Biochemist: The target is the transcriptional regulator MraZ from Chloroflexota: MFWGEYSHHLDDKGRLIIPARFRPHLSQGAILTRGLDQNLVIYPSDAWQAVTERLNQMPITHPTARALRRLLFSGAVELSLDRQGRMLIPGYLRAYAELRDEVLIAGMETFLELWEPSGWQATLEDVPHTLAETLHLVELGL

The starting nanobody is: EVQLVESGGGVVQPGGSLRLSCVASRITVSYYSFAWYRQTPGNQRDWLATILFRGSINYADSVKGRFTVSRDNAKNTVYLQMNSLRPEDTALYYCRDEDDDYWGQGTLVTVSS

Here is the predicted structure of the unmutated complex.
Amino acid sequence: MFWGEYSHHLDDKGRLIIPARFRPHLSQGAILTRGLDQNLVIYPSDAWQAVTERLNQMPITHPTARALRRLLFSGAVELSLDRQGRMLIPGYLRAYAELRDEVLIAGMETFLELWEPSGWQATLEDVPHTLAETLHLVELGL
Amino acid sequence: EVQLVESGGGVVQPGGSLRLSCVASRITVSYYSFAWYRQTPGNQRDWLATILFRGSINYADSVKGRFTVSRDNAKNTVYLQMNSLRPEDTALYYCRDEDDDYWGQGTLVTVSS
């Protein structure tokens, strides 16, 4: 289970400390890749398998399916933690998510997201407004 | 694709100076760590210096105090300033992206009288 918000700084080599409470859930293998919001995602093995299965069921003739596969699979690396609980974020992933120093780590129950803090703040400022519009439309059956 | 292009090599007298440039394409240098290496015929590439993506710099003992690495983010370029050059500095000099393991083609430096 991945809950809460945490903040840590990248070291000079691009390593990020993962909160200790999450490390046991990542020890059986995990994947770091691009997220959909100019962020990164850490999937534990079972969450990654679920994403992979869903993407493999989408028609490869659909442009959106191909775009998702390129985004998620071509960016994916196997994650390993060192003795201090740090993982290396490759340069191309740091560039994609604009990570230079402080990284916001957000729990999404089954996976983690990594954000540049101002980008995360922007999503939180929009959440109440966007949810109200979305829930309203769903409740009206539109 | 990522490309690193070194330039600024040439022939210089002992005690002289040169500045090498490594221009990157398709990546923004401020998110990456870069290193300079050199190679003489028949030998492995020798590490000289690294500039980490957050700006920390490390030097090999053989060049410390004579060589300086710097980065210009606006020009997307990493530099190697070489001072007090010696004949044993004669080599092919390479720029390397340490994060994603891309190499340039190299630029030749010859130190001779």

How does it sit?

Structural biologist: Every structure and binding outcome here is a computed prediction, not a measurement. With residues numbered sequentially along each chain, CDR1's Tyr31 and Tyr32 lie against the target's helix at Gly91 to Ala95, and Ser30 hydrogen-bonds to target Arg100. In CDR2, Phe53 nestles between the target's Leu10 to Gly14 loop and its Arg94 and Arg100, while Arg54 pairs with target Asp101. CDR3's Asp99 pairs with target Arg94.

Biochemist: Does Phe53→Tyr + Asp99→Leu + Asp100→Ile retain, exceed or fall short of the starting binding?

Structural biologist: It falls far short in prediction, with no reliable placement. Leu99 cannot form the salt bridge to target Arg94, and Tyr53 may crowd a snug site with its hydroxyl. The starting design remains the current lead.

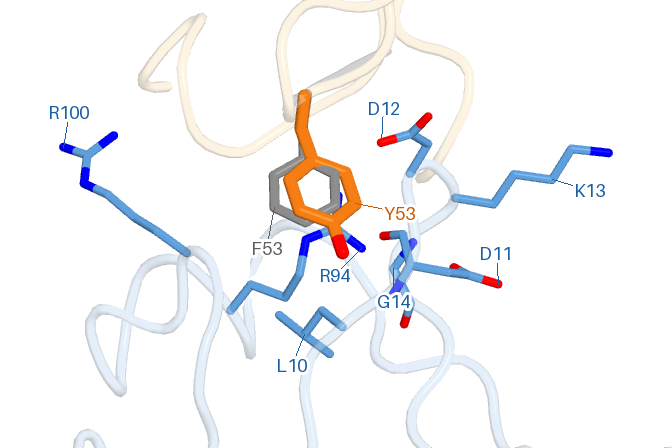
Phe53→Tyr overlaid on the earlier pose near target Leu10, Asp12 and Arg94, with the old side chain gray, the new orange and target residues blue. Only one of the repeated predictions is pictured each time, with dashes for its possible hydrogen bonds; the text follows the consensus of the predictions, so the two can differ.

Biochemist: Should I prioritize Thr28→Pro + Ser30→Glu + Asp99→Glu?

Structural biologist: Yes, predicted binding rises. Pro28 touches target Ala95, and Glu30 turns a hydrogen bond with target Arg100 into a salt bridge. The longer Glu99 still pairs with target Arg94 and adds a hydrogen bond to Gly91's backbone. Any of these could help, and all carry forward.

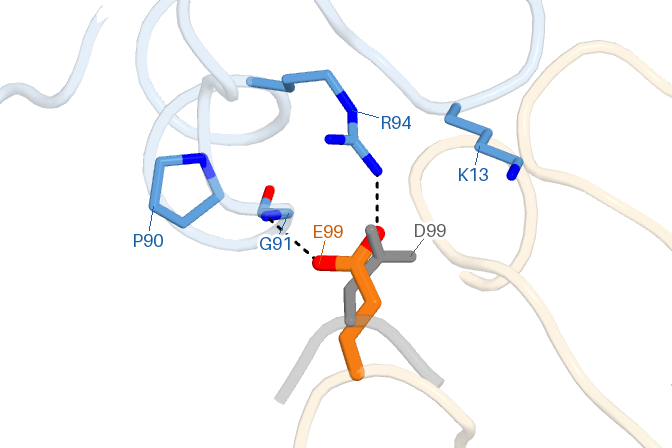
Asp99→Glu beside target Gly91 and Arg94.

Biochemist: Does Tyr32→Val + Arg54→Thr + Glu99→Asp leave affinity intact?

Structural biologist: No, predicted affinity drops sharply, and the pose is uncertain. Valine cannot make Tyr32's hydrogen bond to target Tyr92's backbone, and threonine lacks the charge that pairs with target Asp101.

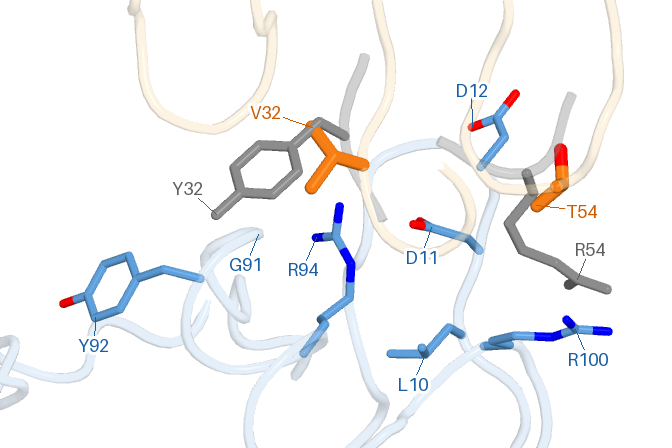
Arg54→Thr and Tyr32→Val with target Leu10, Asp12 and Tyr92.

Biochemist: Does Ser33→Asn + Leu52→Ile + Asp100→Asn make it stickier?

Structural biologist: Yes, stickier in prediction, so this becomes the current lead. Asn33 newly hydrogen-bonds to target Asp12's backbone, Ile52 rests on Asp12 as leucine did, and Asn100 makes no lasting contact. Binder Arg54 gains a salt bridge to Asp12 while Ser56 loses its hydrogen bond there. A better grip on that loop may explain the gain.

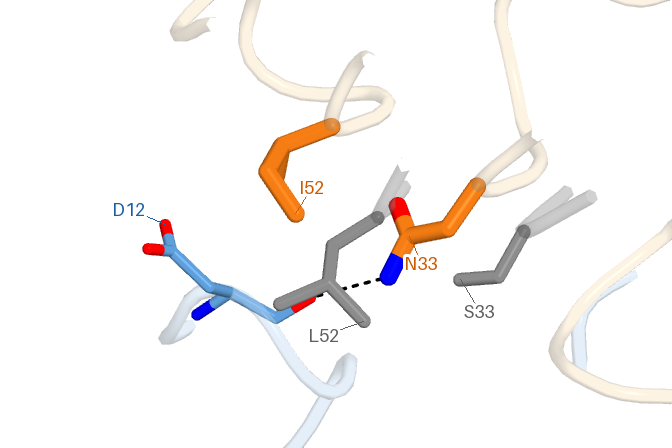
Leu52→Ile and Ser33→Asn around target Asp12.

Biochemist: How does Phe53→Ile + Arg54→Tyr + Glu99→Tyr rank against the current lead?

Structural biologist: Far below it in predicted binding, without a credible pose. Phe53's flat ring disappears, and neutral tyrosines cannot replace salt bridges to target Asp12, Asp101 and Arg94.

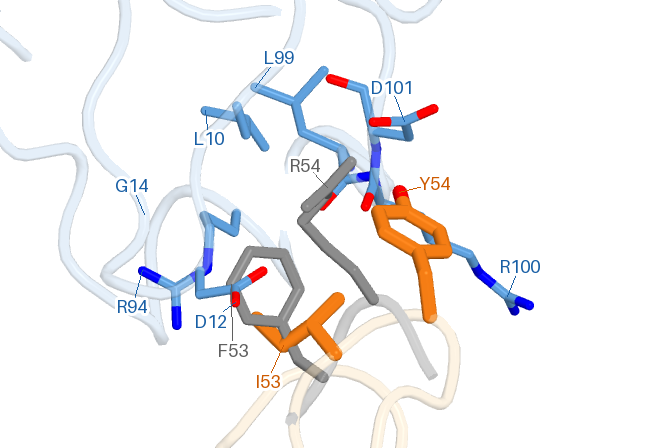
Phe53→Ile and Arg54→Tyr overlaid on the earlier pose near target Asp12, Arg94 and Asp101.

Biochemist: Does Ile52→Asn + Arg54→Tyr + Ser56→Tyr match the current lead?

Structural biologist: Predicted binding falls far short, with no settled placement. All three CDR2 positions face target Asp12, and removing Arg54's positive charge from this acidic patch is a likely cost.

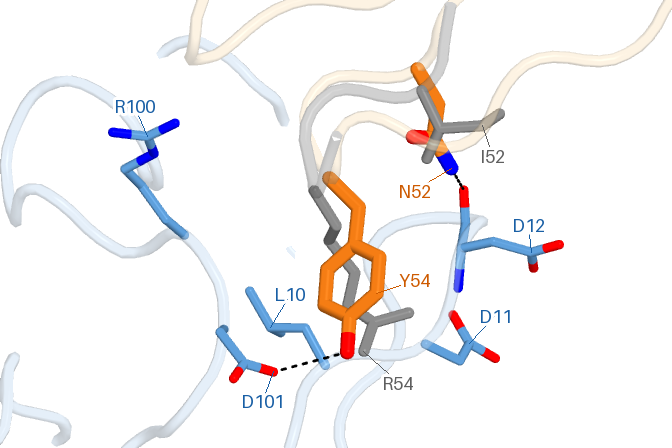
Arg54→Tyr and Ile52→Asn with target Asp12 and Asp101.

Biochemist: Is Glu30→Gln + Tyr32→Asp + Phe53→Gln worth prioritizing?

Structural biologist: No, predicted binding plunges and the pose is unresolved. Gln30 lacks the charge to pair with target Arg100, and polar side chains probably substitute poorly for two interface rings.

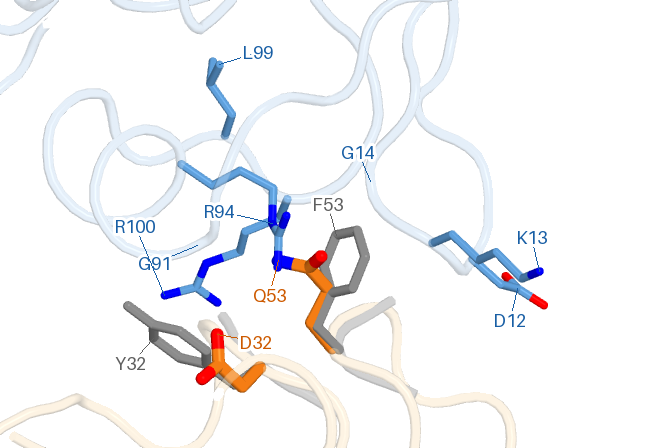
Phe53→Gln and Tyr32→Asp overlaid on the earlier pose near target Asp12, Gly91 and Arg94.

Biochemist: Does affinity survive Tyr31→Phe + Ser56→Asn + Glu99→Gly?

Structural biologist: No, modelled affinity drops steeply, with no dependable pose. Phe31 keeps the ring but loses the hydroxyl, the likely hydrogen-bond partner of target Arg100. Gly99 also abandons the salt bridge to target Arg94, so the hydroxyl's own worth is unclear.

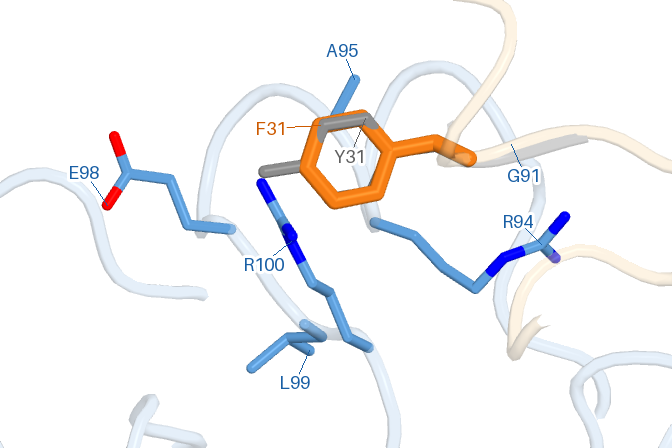
Tyr31→Phe overlaid on the earlier pose near target Ala95 and Arg100.

Biochemist: Is Glu30→Thr + Tyr31→Met + Ser56→Glu stickier?

Structural biologist: No, it is predicted to be far less sticky and has no convincing placement. CDR1 gives up its charge pairing with target Arg100 and its ring against Arg94 and Ala95. Glu56 may also repel target Asp12.

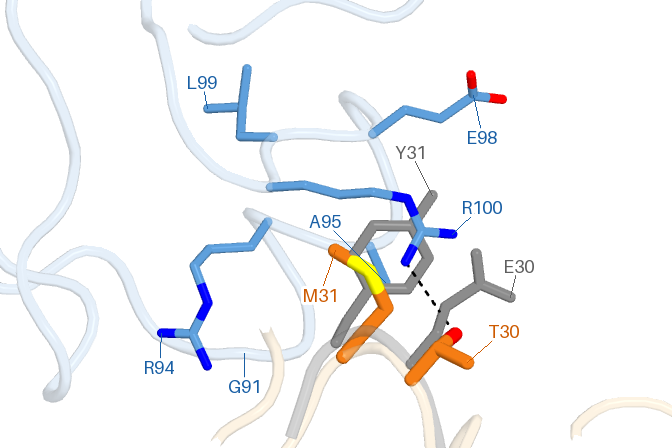
Tyr31→Met and Glu30→Thr with target Arg94, Ala95 and Arg100.

Biochemist: Where does Glu30 stand if we keep it and change Pro28→Phe + Arg54→Pro + Glu99→Gln: how does that candidate rank?

Structural biologist: Far below the current lead in prediction, with the pose in doubt. Binder Pro28 only grazed target Ala95, so the likelier costs are the lost charges at 54 and 99, and proline's constraint on CDR2.

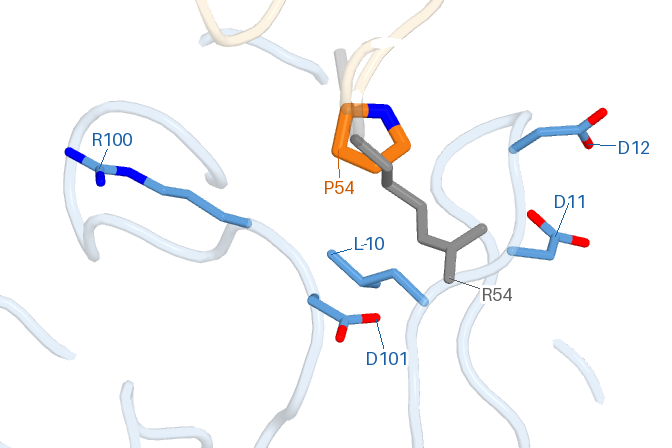
Arg54→Pro with target Leu10, Asp12 and Asp101.

Biochemist: Does Glu30→Trp + Tyr31→Trp + Ser56→Arg retain the current lead's binding?

Structural biologist: It falls far short in prediction, though it still docks. Trp31 preserves most of tyrosine's packing, and Arg56 pairs with target Asp12. But target Arg100 loses its salt bridge to position 30 and its hydrogen bond to 31. Despite new backbone hydrogen bonds, it now sits near the binder's Arg71, which may repel it.

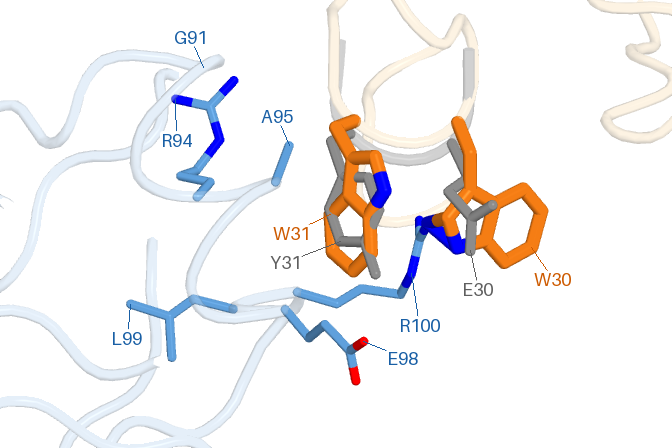
Tyr31→Trp and Glu30→Trp with target Arg94, Ala95 and Arg100.

Biochemist: Should I prioritize Glu30→Ser + Ile52→Gly + Glu99→Asp?

Structural biologist: No, predicted binding falls heavily, leaving no trustworthy pose. Two mutations restore starting residues, undoing the closer pairing with target Arg100 and Gly91. Gly52 additionally removes the side chain resting on target Asp12 and may loosen CDR2.

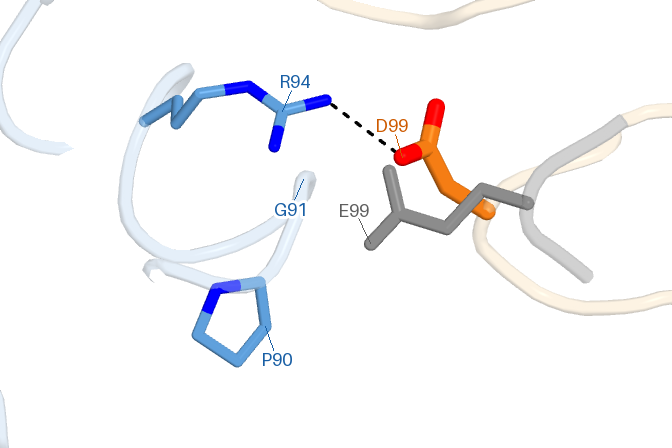
Glu99→Asp beside target Gly91 and Arg94.

Biochemist: Does Glu30→Pro + Tyr32→Arg + Phe53→Leu preserve affinity?

Structural biologist: No, computed affinity drops sharply, and placement is unclear. Pro30 cannot pair with target Arg100, Leu53 lacks the ring, and Arg32 may bring unwelcome positive charge near target Arg94.

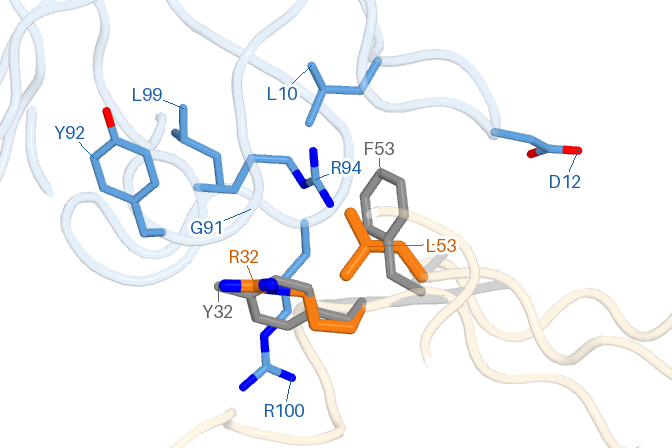
Phe53→Leu and Tyr32→Arg overlaid on the earlier pose near target Asp12, Tyr92 and Arg94.

Biochemist: Does Ser56→Thr + Ile57→Leu + Asn58→Lys make it stickier?

Structural biologist: Yes, it is predicted to be stickier and becomes the current lead. Thr56 only brushes target Asp12, as serine did, and position 57 stays out of steady contact. Lys58 reaches Asp12 with a new salt bridge, the likeliest contributor, though it is not tested alone.

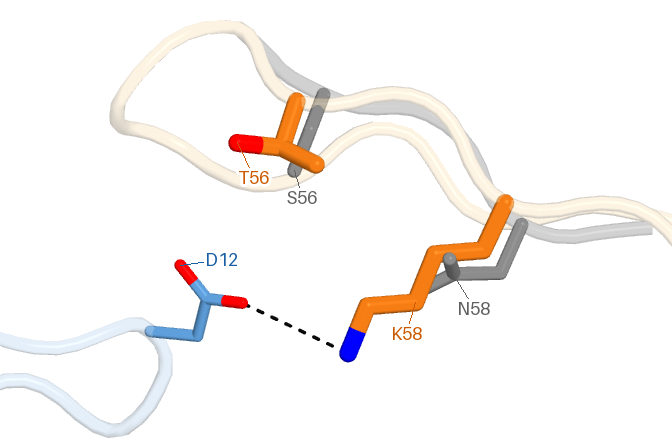
Ser56→Thr and Asn58→Lys near target Asp12.

Biochemist: How does Pro28→Gly + Ile52→Leu + Phe53→Leu rank?

Structural biologist: Far below the current lead in predicted binding, although it docks. Leu52 still touches target Asp12, but Leu53 loses phenylalanine's contacts with target Leu10, Gly14 and Arg100. The binder's Glu30 and Arg54 also lose salt bridges to Arg100 and Asp12, suggesting that the ring helps seat its neighbors. Gly28's flexibility could contribute too.

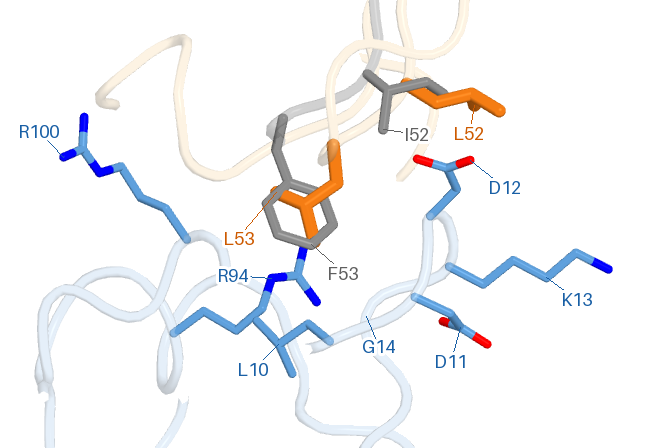
Phe53→Leu and Ile52→Leu with target Leu10, Asp12, Gly14 and Arg100.

Biochemist: Does Asn33→His + Phe53→Leu + Thr56→Ile retain or exceed the current lead's binding?

Structural biologist: It falls far short in prediction, with no firm pose. Position 53 again loses its ring, and bulkier His33 may disrupt the hydrogen bond to target Asp12's backbone.

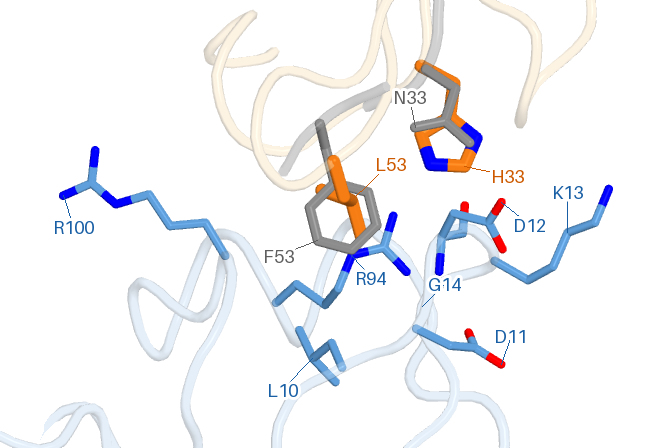
Phe53→Leu and Asn33→His with target Leu10, Asp12 and Arg94.

Biochemist: Should I prioritize Asn33→Asp + Arg54→Lys + Glu99→Asp?

Structural biologist: No, predicted binding falls greatly, though a pose remains. Asp33 loses its hold on target Asp12. Lys54 still pairs with target Asp101 but not Asp12, which also loses binder Lys58 while gaining a hydrogen bond from Thr56. The shorter Asp99 scarcely reaches target Arg94. Reach and shape appear to matter alongside charge.

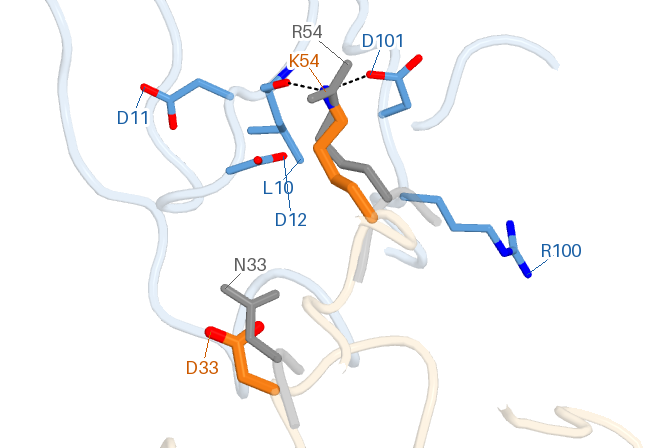
Arg54→Lys and Asn33→Asp with target Asp12 and Asp101.

Biochemist: Does Tyr31→Asn + Tyr32→Leu + Thr56→Ile leave affinity intact?

Structural biologist: No, expected affinity drops steeply, without a reliable pose. Both rings against the target's helix are gone, and smaller side chains probably cannot reproduce their packing or their hydrogen bonds to target Tyr92 and Arg100.

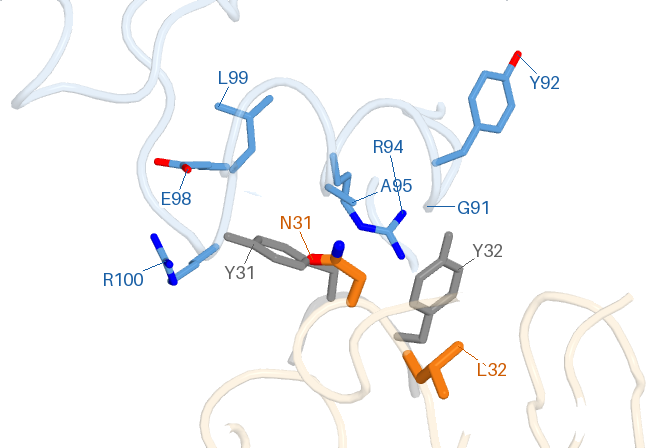
Tyr31→Asn and Tyr32→Leu overlaid on the earlier pose near target Tyr92, Ala95 and Arg100.

Biochemist: Which candidate is best overall?

Structural biologist: The one completed by Ser56→Thr + Ile57→Leu + Asn58→Lys, which also keeps Thr28→Pro + Ser30→Glu + Asp99→Glu and Ser33→Asn + Leu52→Ile + Asp100→Asn. It is predicted to bind far better than the start, with moderate confidence in its interface.

Its sequence is: EVQLVESGGGVVQPGGSLRLSCVASRIPVEYYNFAWYRQTPGNQRDWLATIIFRGTLKYADSVKGRFTVSRDNAKNTVYLQMNSLRPEDTALYYCRDEENDYWGQGTLVTVSS

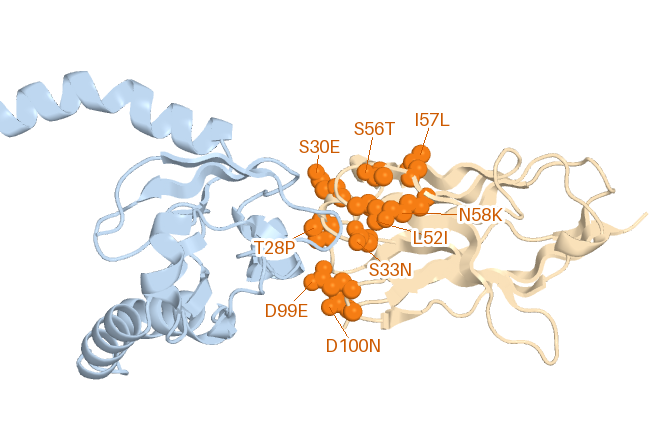
The whole final complex, with the target pale blue, the binder pale orange and side chains that differ from the start as orange spheres.

Biochemist: What does this target want from a binder?

Structural biologist: The predictions favor an aromatic core: binder Tyr31 and Tyr32 against the target's helix, and Phe53 between its Asp12 loop and its arginines. Around that core they favor long, complementary charges, with binder Glu30 facing target Arg100, Glu99 facing Arg94, Arg54 spanning Asp12 and Asp101, and Lys58 reaching Asp12. Binder Asn33 and Ile52 complete the hold on Asp12 with a hydrogen bond to its backbone and nonpolar packing.

They disfavor replacing those rings, neutralizing or shortening those charged side chains, and putting like charges together. Because every candidate combines mutations, the evidence supports this arrangement more firmly than any single residue.